# Mutational analysis of a minibinder against dTDP-4-dehydrorhamnose 3,5-epimerase

The target was dTDP-4-dehydrorhamnose 3,5-epimerase from *Pseudomarimonas arenosa*.

Target sequence: MAPLPRGVQLQSLGSVSDSADSIALGRSRFEFAQFNLVCSRPGTLRGMHVHACREDSFTVLSGALLIALADVRDGPGFERVSLFELAASTPQTLIIPAGVLHGFYSPGPSKVLYGLSKEWDPRDELGCIWNDPSLSIPWPCAAPTLSVRDAALGSYEQLVGEWRCRIAELTEDAP

Starting binder sequence: MDTTIIRIELGGKPVVLFFTENDDDRPSPDKVVDPDGGRPDENDFDLVEAEYDEDGDLQIRRKR

In silico complex, binder last:
Amino acid sequence: MAPLPRGVQLQSLGSVSDSADSIALGRSRFEFAQFNLVCSRPGTLRGMHVHACREDSFTVLSGALLIALADVRDGPGFERVSLFELAASTPQTLIIPAGVLHGFYSPGPSKVLYGLSKEWDPRDELGCIWNDPSLSIPWPCAAPTLSVRDAALGSYEQLVGEWRCRIAELTEDAP
Amino acid sequence: MDTTIIRIELGGKPVVLFFTENDDDRPSPDKVVDPDGGRPDENDFDLVEAEYDEDGDLQIRRKR
């Protein structure tokens, strides 16, 4: 397994506080502005997504996911993909910083608590198609179920260009 | 009937969400509690905004 991209954290959750049905997220390095409860049917793939202005967390509440991460911040020639499983049976929270491209595949039914450090913003939803050849992510499926939006994402090369423009815009707006 | 209890910090303050039904493709909270409030076991849906998006995912934010 390739090393995790810079700033990614994988935090083991402690014992559930009062019962087996109780989930308490540990401390995070950022305040959560929003949570999404994401339920996936078997064969669903979500991604690949990256954000310039927020961090995300993933906590698997039921089932298991195959997670893929790639660092967009490293630029051309450094496209390394980290691929690993997150499962409710080993409860963990994955913290994903800005600039880390992420996606997940749900081989069975799953529920994920997805934390966002800023409220969802369509202007900060960058991404690329799940099966881009330059990433060559070894997904265990040939025909996953995708949202309309994810099925319409462009190439990784286009994403890198969009990322550079987005970062330049953010740098120009800062004093 | 099983109840999932999610204890999270949202907007810097704690909130407890109760979900009933393990097999529901479209979960919604049955109860929302302010654990630090004056009546900490009473339901208060006004603590949060909860909406489904186009993908059927439930988005949860603290009400301002």

All structures and binding outcomes described here come from computation rather than experiment.

## The binder's first and fifth strands

The first step was I5Y, in the binder's first strand. I5 lay against target S22 and hydrogen-bonded to target I23 through its backbone. With I5Y, the binder was predicted to rank below the parent sequence, here the starting design. Tyrosine kept both interactions, while binder I6 gained contact with target L25 and L61, and binder L10 with target A33. These contacts did not explain the decline, and the mutation was discarded.

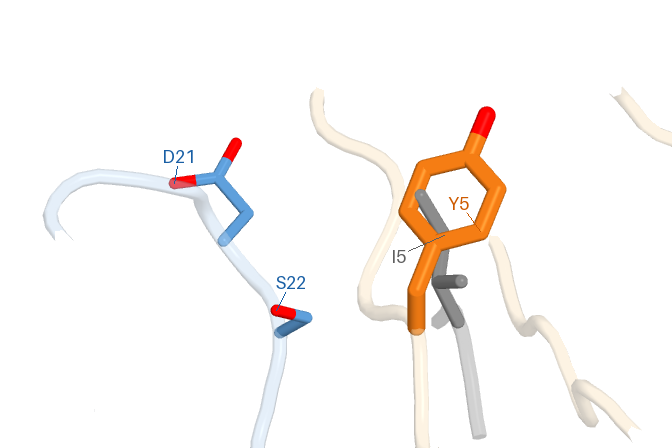
I5Y beside target D21 and S22, with the old side chain in gray, the new one in orange and target residues in blue. Each close-up shows one of several predicted models, with close polar atoms joined by dashes; the text goes by what most predictions agree on, which may be fewer bonds.

The next mutation, L10E, replaced a first-strand leucine that rested against target F32, Q34 and F35. It yielded a much looser predicted binder and was dropped. The variant could not be placed reliably on the target, probably because a carboxylate is costly to bury against two phenylalanine rings.

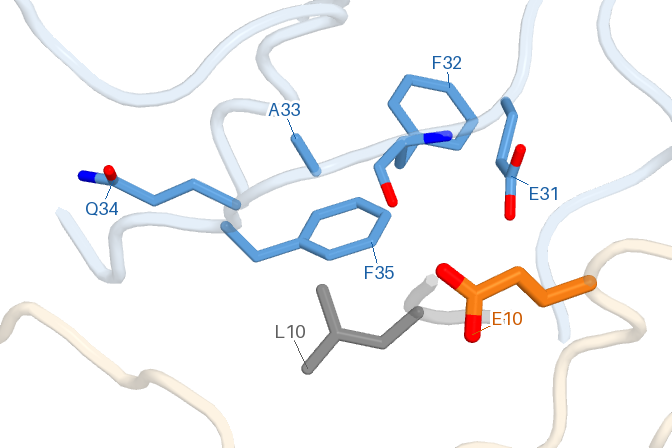
L10E laid onto the earlier design's pose, with target E31, F32, A33, Q34 and F35.

I60V shortened a fifth-strand residue that paired with the backbone of target F35 and also touched its side chain. The modelled complex bound more tightly than that of the parent sequence. Valine preserved both interactions, so the smaller β-branched side chain may simply have fitted better beside the ring. The I60V variant became the parent sequence.

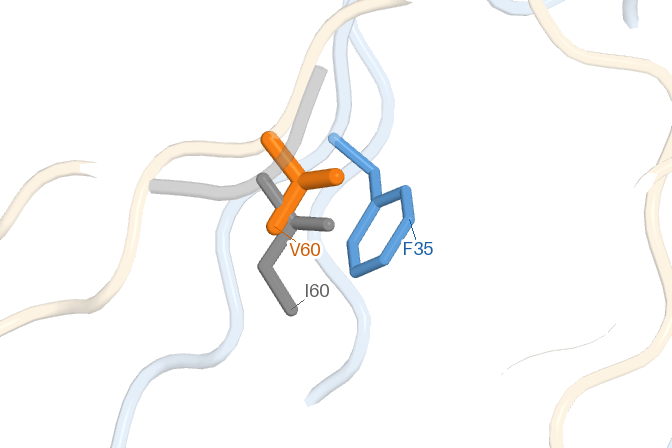
I60V next to target F35.

D57N removed the charge from a fifth-strand residue that contacted target V38 and formed a salt bridge with target R46. Predicted binding was indistinguishable from that of the parent sequence. Asparagine stayed against V38 and hydrogen-bonded to R46, and binder F19 gained contact with target F35. A neutral polar partner appeared sufficient for this arginine, but D57 was retained.

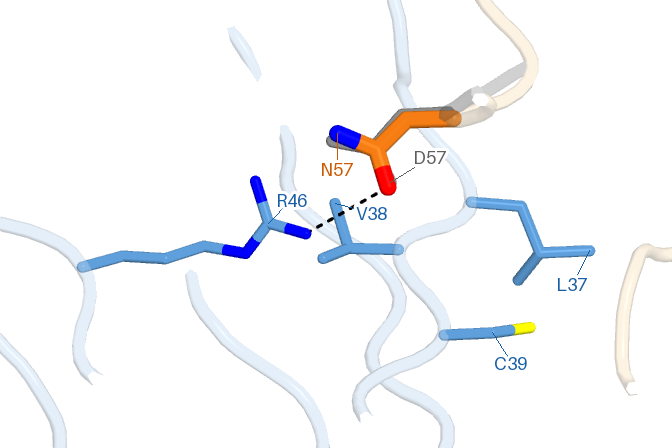
D57N with target L37, V38, C39 and R46.

## Binder position 7 and the C-terminal segment

R7I altered a first-strand residue that had paired with the backbone of target I23 and L25 in the starting design, but only grazed L25 in the parent sequence. With R7I, the binder's predicted hold on the target loosened. Isoleucine made only marginal contact with target R27, which suggested that it had found no hydrophobic surface to cover. It was not kept.

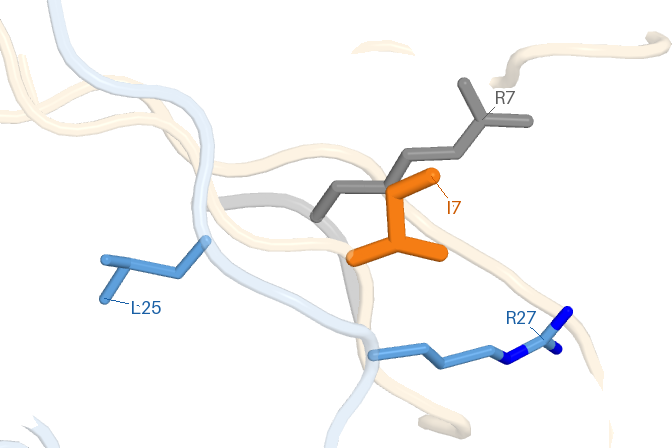
R7I near target L25 and R27.

L58E changed a fifth-strand leucine that engaged target L37 through both backbone hydrogen bonding and nonpolar contact. The computed outcome was far looser binding than for the parent sequence. No dependable binding pose emerged, plausibly because a charge beside L37 was incompatible with close pairing of the strands. The mutation was rejected.

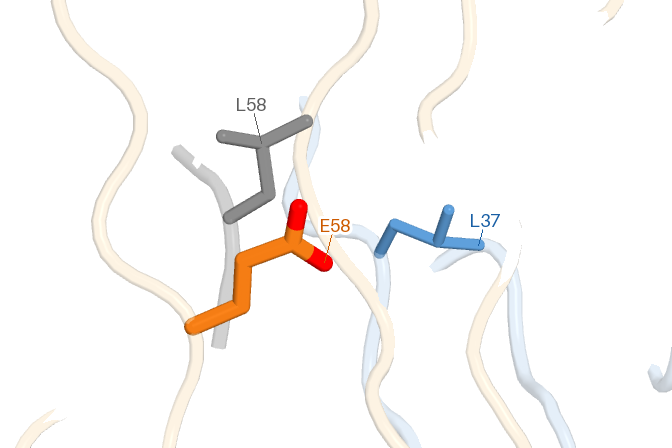
L58E laid onto the earlier design's pose, beside target L37.

L58I replaced the same leucine, which lay against target L37, with its isomer. The variant was predicted to rank far below the parent sequence. The backbone hydrogen bonding to L37 survived, but the nonpolar contact was lost. Hydrophobicity alone therefore seemed insufficient: isoleucine branches closer to the backbone and may not fill the same space. L58 stayed in place.

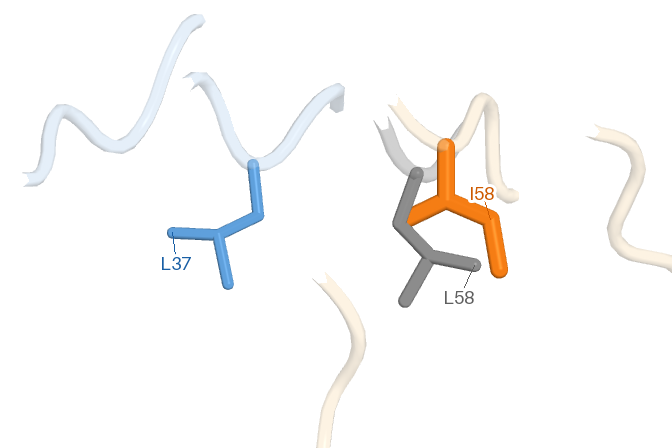
L58I beside target L37.

R64M changed the binder's C-terminal residue, which had formed a salt bridge with target E119 in the starting design but now barely reached it. The mutation yielded a predicted binder equivalent to the parent sequence. Methionine made no lasting contact with the target, while binder Q59 gained a hydrogen bond to target Q34. The terminal charge probably contributed little, and the parent sequence was unchanged.

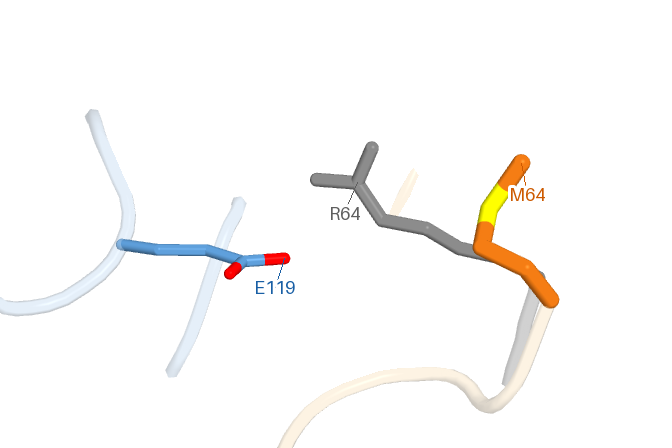
R64M near target E119.

L58R put a long, positively charged side chain in place of the leucine adjoining target L37. The complex was predicted to bind far less tightly than that of the parent sequence, and the mutation was discarded. As with glutamate, the binder had no well-defined placement. Together, the glutamate, isoleucine and arginine variants suggested that this site required both leucine's nonpolar character and its shape.

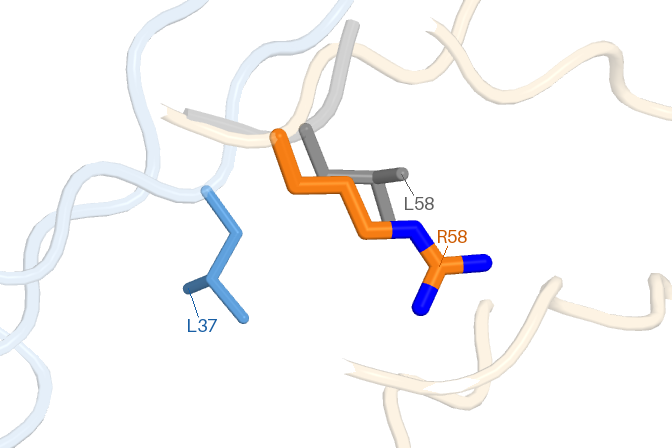
L58R laid onto the earlier design's pose, beside target L37.

## Strand pairing along target D21–L25 and F32–F35

R7E reversed the charge of the first-strand arginine that only brushed target L25. The variant was flagged as a probably tighter binder than the parent sequence. E7 formed backbone hydrogen bonds with target I23 and L25 and lay against A24, although binder E21 lost contact with target K111. The gain may have reflected better strand pairing, with an acid better suited than arginine or isoleucine to the neighborhood of target R27. No salt bridge was seen at position 7 at this stage, however. R7E was carried forward, making R7E/I60V the parent sequence.

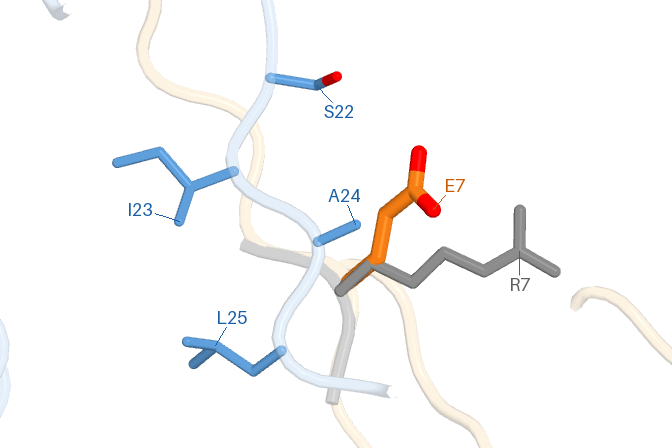
R7E alongside target S22, I23, A24 and L25.

T4N changed a residue early in the first strand that lightly touched target D21 and I23. The binder's modelled hold on the target was essentially unchanged. N4 hydrogen-bonded to the backbone of D21, and binder F19 and R61 gained contacts with target F35 and Q34, respectively. These additions brought no evident benefit, and T4 was retained.

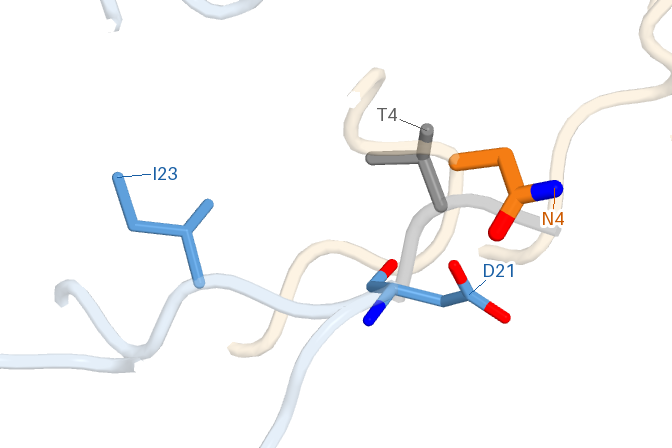
T4N near target D21 and I23.

V60I restored the original isoleucine where valine paired with and lay against target F35. The computed result was far looser binding than for the parent sequence. Both interactions with F35 persisted. Elsewhere, binder I6 gained contact with target L61 and binder R61 with target Q34, while binder I5 lost target S22 and binder Q59 lost target N36. The extra carbon may have displaced the binder slightly, though the contacts did not account for so large an effect. Valine, now favored in two sequence backgrounds, was kept.

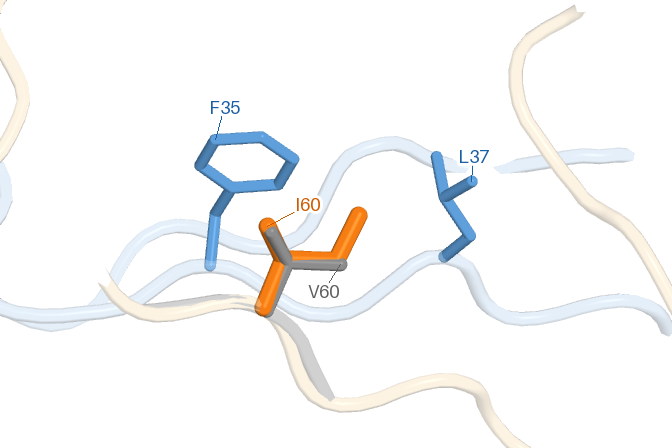
V60I with target F35 and L37.

I8T introduced a smaller, polar residue where the first-strand isoleucine touched target L25, F32 and F35. The variant was predicted to rank below the parent sequence. Threonine reached only F32, although binder R61 gained contact with target Q34. A larger nonpolar side chain was probably needed to span this hydrophobic patch, and I8 remained.

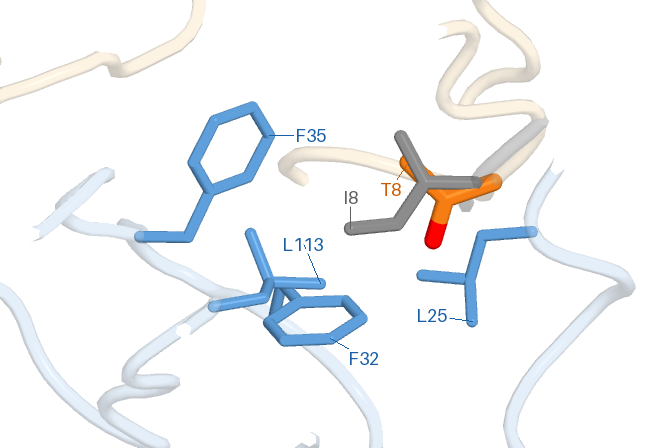
I8T among target L25, F32, F35 and L113.

E9D shortened a first-strand acid that made only glancing contact with target F32. It yielded a binder predicted to match the parent sequence. Aspartate skimmed target G26 and F32, suggesting that side-chain length mattered little at this lightly engaged position. The mutation was not adopted.

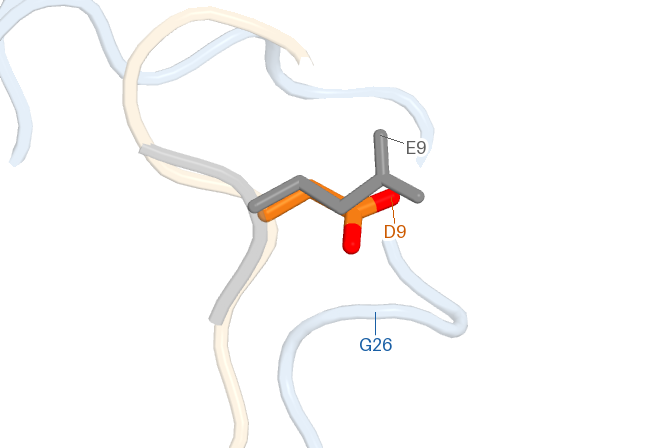
E9D near target G26.

## The binder's N-terminus and its third and fifth strands

D2K reversed a charge in the binder's N-terminal loop, where aspartate had no persistent contact with the target. The modelled complex bound more tightly than that of the parent sequence. K2 formed a salt bridge with target D18, hydrogen-bonded to the backbone of S19 and lay along D21, S22 and I23. Binder T4 gained contact with target I23 and L25, and binder I5 moved from target S22 to A24, consistent with the strand sliding along its partner. Lysine probably anchored the terminus on an acidic stretch that had disfavored aspartate. D2K/R7E/I60V became the parent sequence.

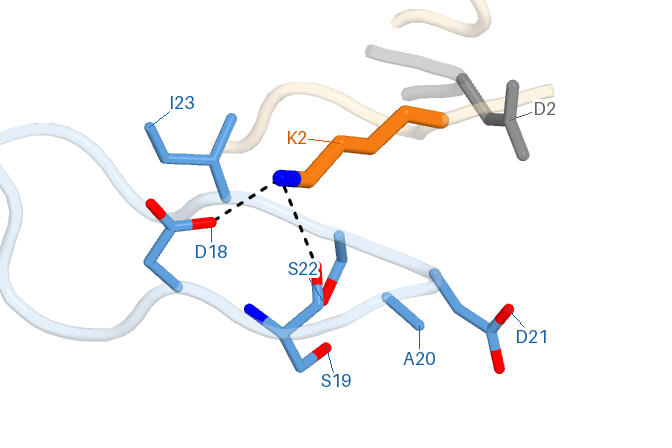
D2K, with the old binder laid onto the new pose, beside target D18, S19, A20, D21, S22 and I23.

V33I enlarged a third-strand residue that had no sustained contact with the target. Predicted binding was indistinguishable from that of the parent sequence. Isoleucine also stayed clear of the target, which probably explained the neutral result, although binder D23 lost its salt bridge with target K111. V33 was retained.

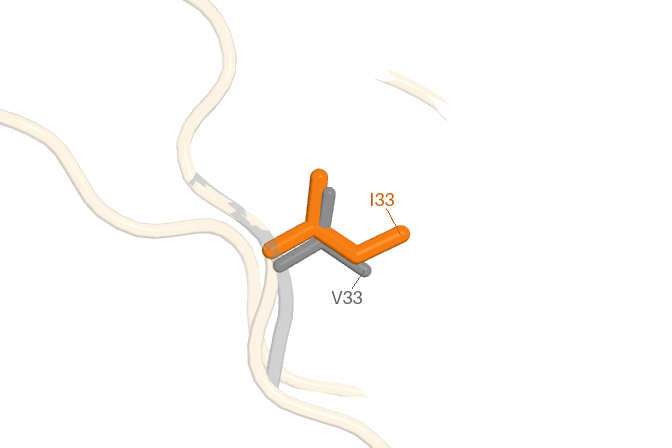
V33I, with no target residue close enough to be drawn.

L58E was then applied to the current parent sequence, in which L58 contacted target L37 through backbone hydrogen bonding. The binder's predicted hold loosened greatly, and the mutation was dropped. Again no reliable pose was found, so the changes to the N-terminal region had apparently not made a charge tolerable at this position.

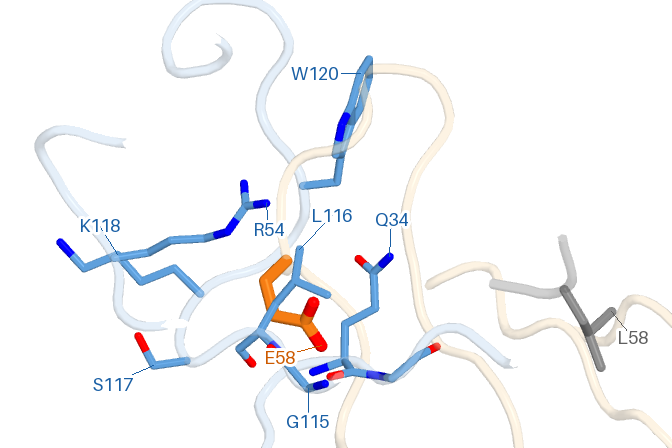
L58E laid onto the earlier design's pose, with target Q34, F35, R54, G115, L116, S117, K118 and W120.

## The complete interface

The best design overall was D2K/R7E/I60V. It was predicted to bind far better than the starting design, and its interface was modelled with confidence.

Final binder sequence: MKTTIIEIELGGKPVVLFFTENDDDRPSPDKVVDPDGGRPDENDFDLVEAEYDEDGDLQVRRKR

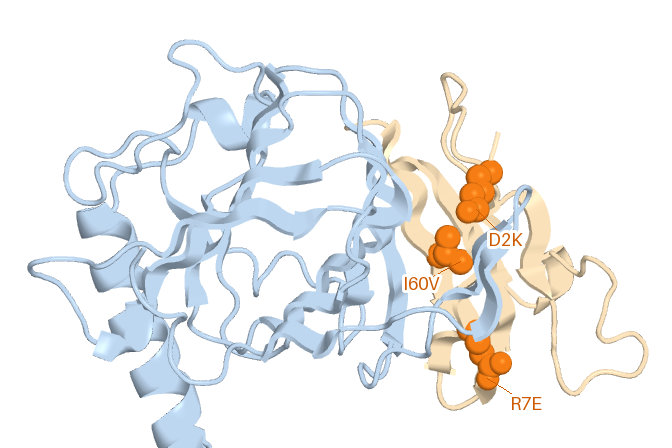
The whole final complex, with the target in pale blue, the binder in pale orange and the side chains that differ from the start as orange spheres.

The predictions favored a binder that paired its backbone with two stretches of the target. Binder T3 and I5 ran along target D21–L25, while binder E9, G11, L58 and V60 bonded to target F32, F35 and L37. Nonpolar side chains covered the adjoining surface: isoleucine at position 8 and leucine at 10 against target F32 and F35, valine at 60 against F35, and leucine at 58 beside L37.

At the periphery, the predictions favored complementary charge, with lysine at position 2 facing target D18 and glutamate at 7, which formed a salt bridge with target R27 in the final model. Target R46 accepted either aspartate or asparagine at binder position 57, and the substitutions tried at binder positions 4, 9, 33 and 64 made little predicted difference.

The predictions argued against glutamate at binder position 10, either charge at 58, threonine at 8, tyrosine at 5 and isoleucine at 7. They also disfavored isoleucine at 58 and 60, indicating that near target F35 and L37 a side chain needed the appropriate shape as well as hydrophobicity.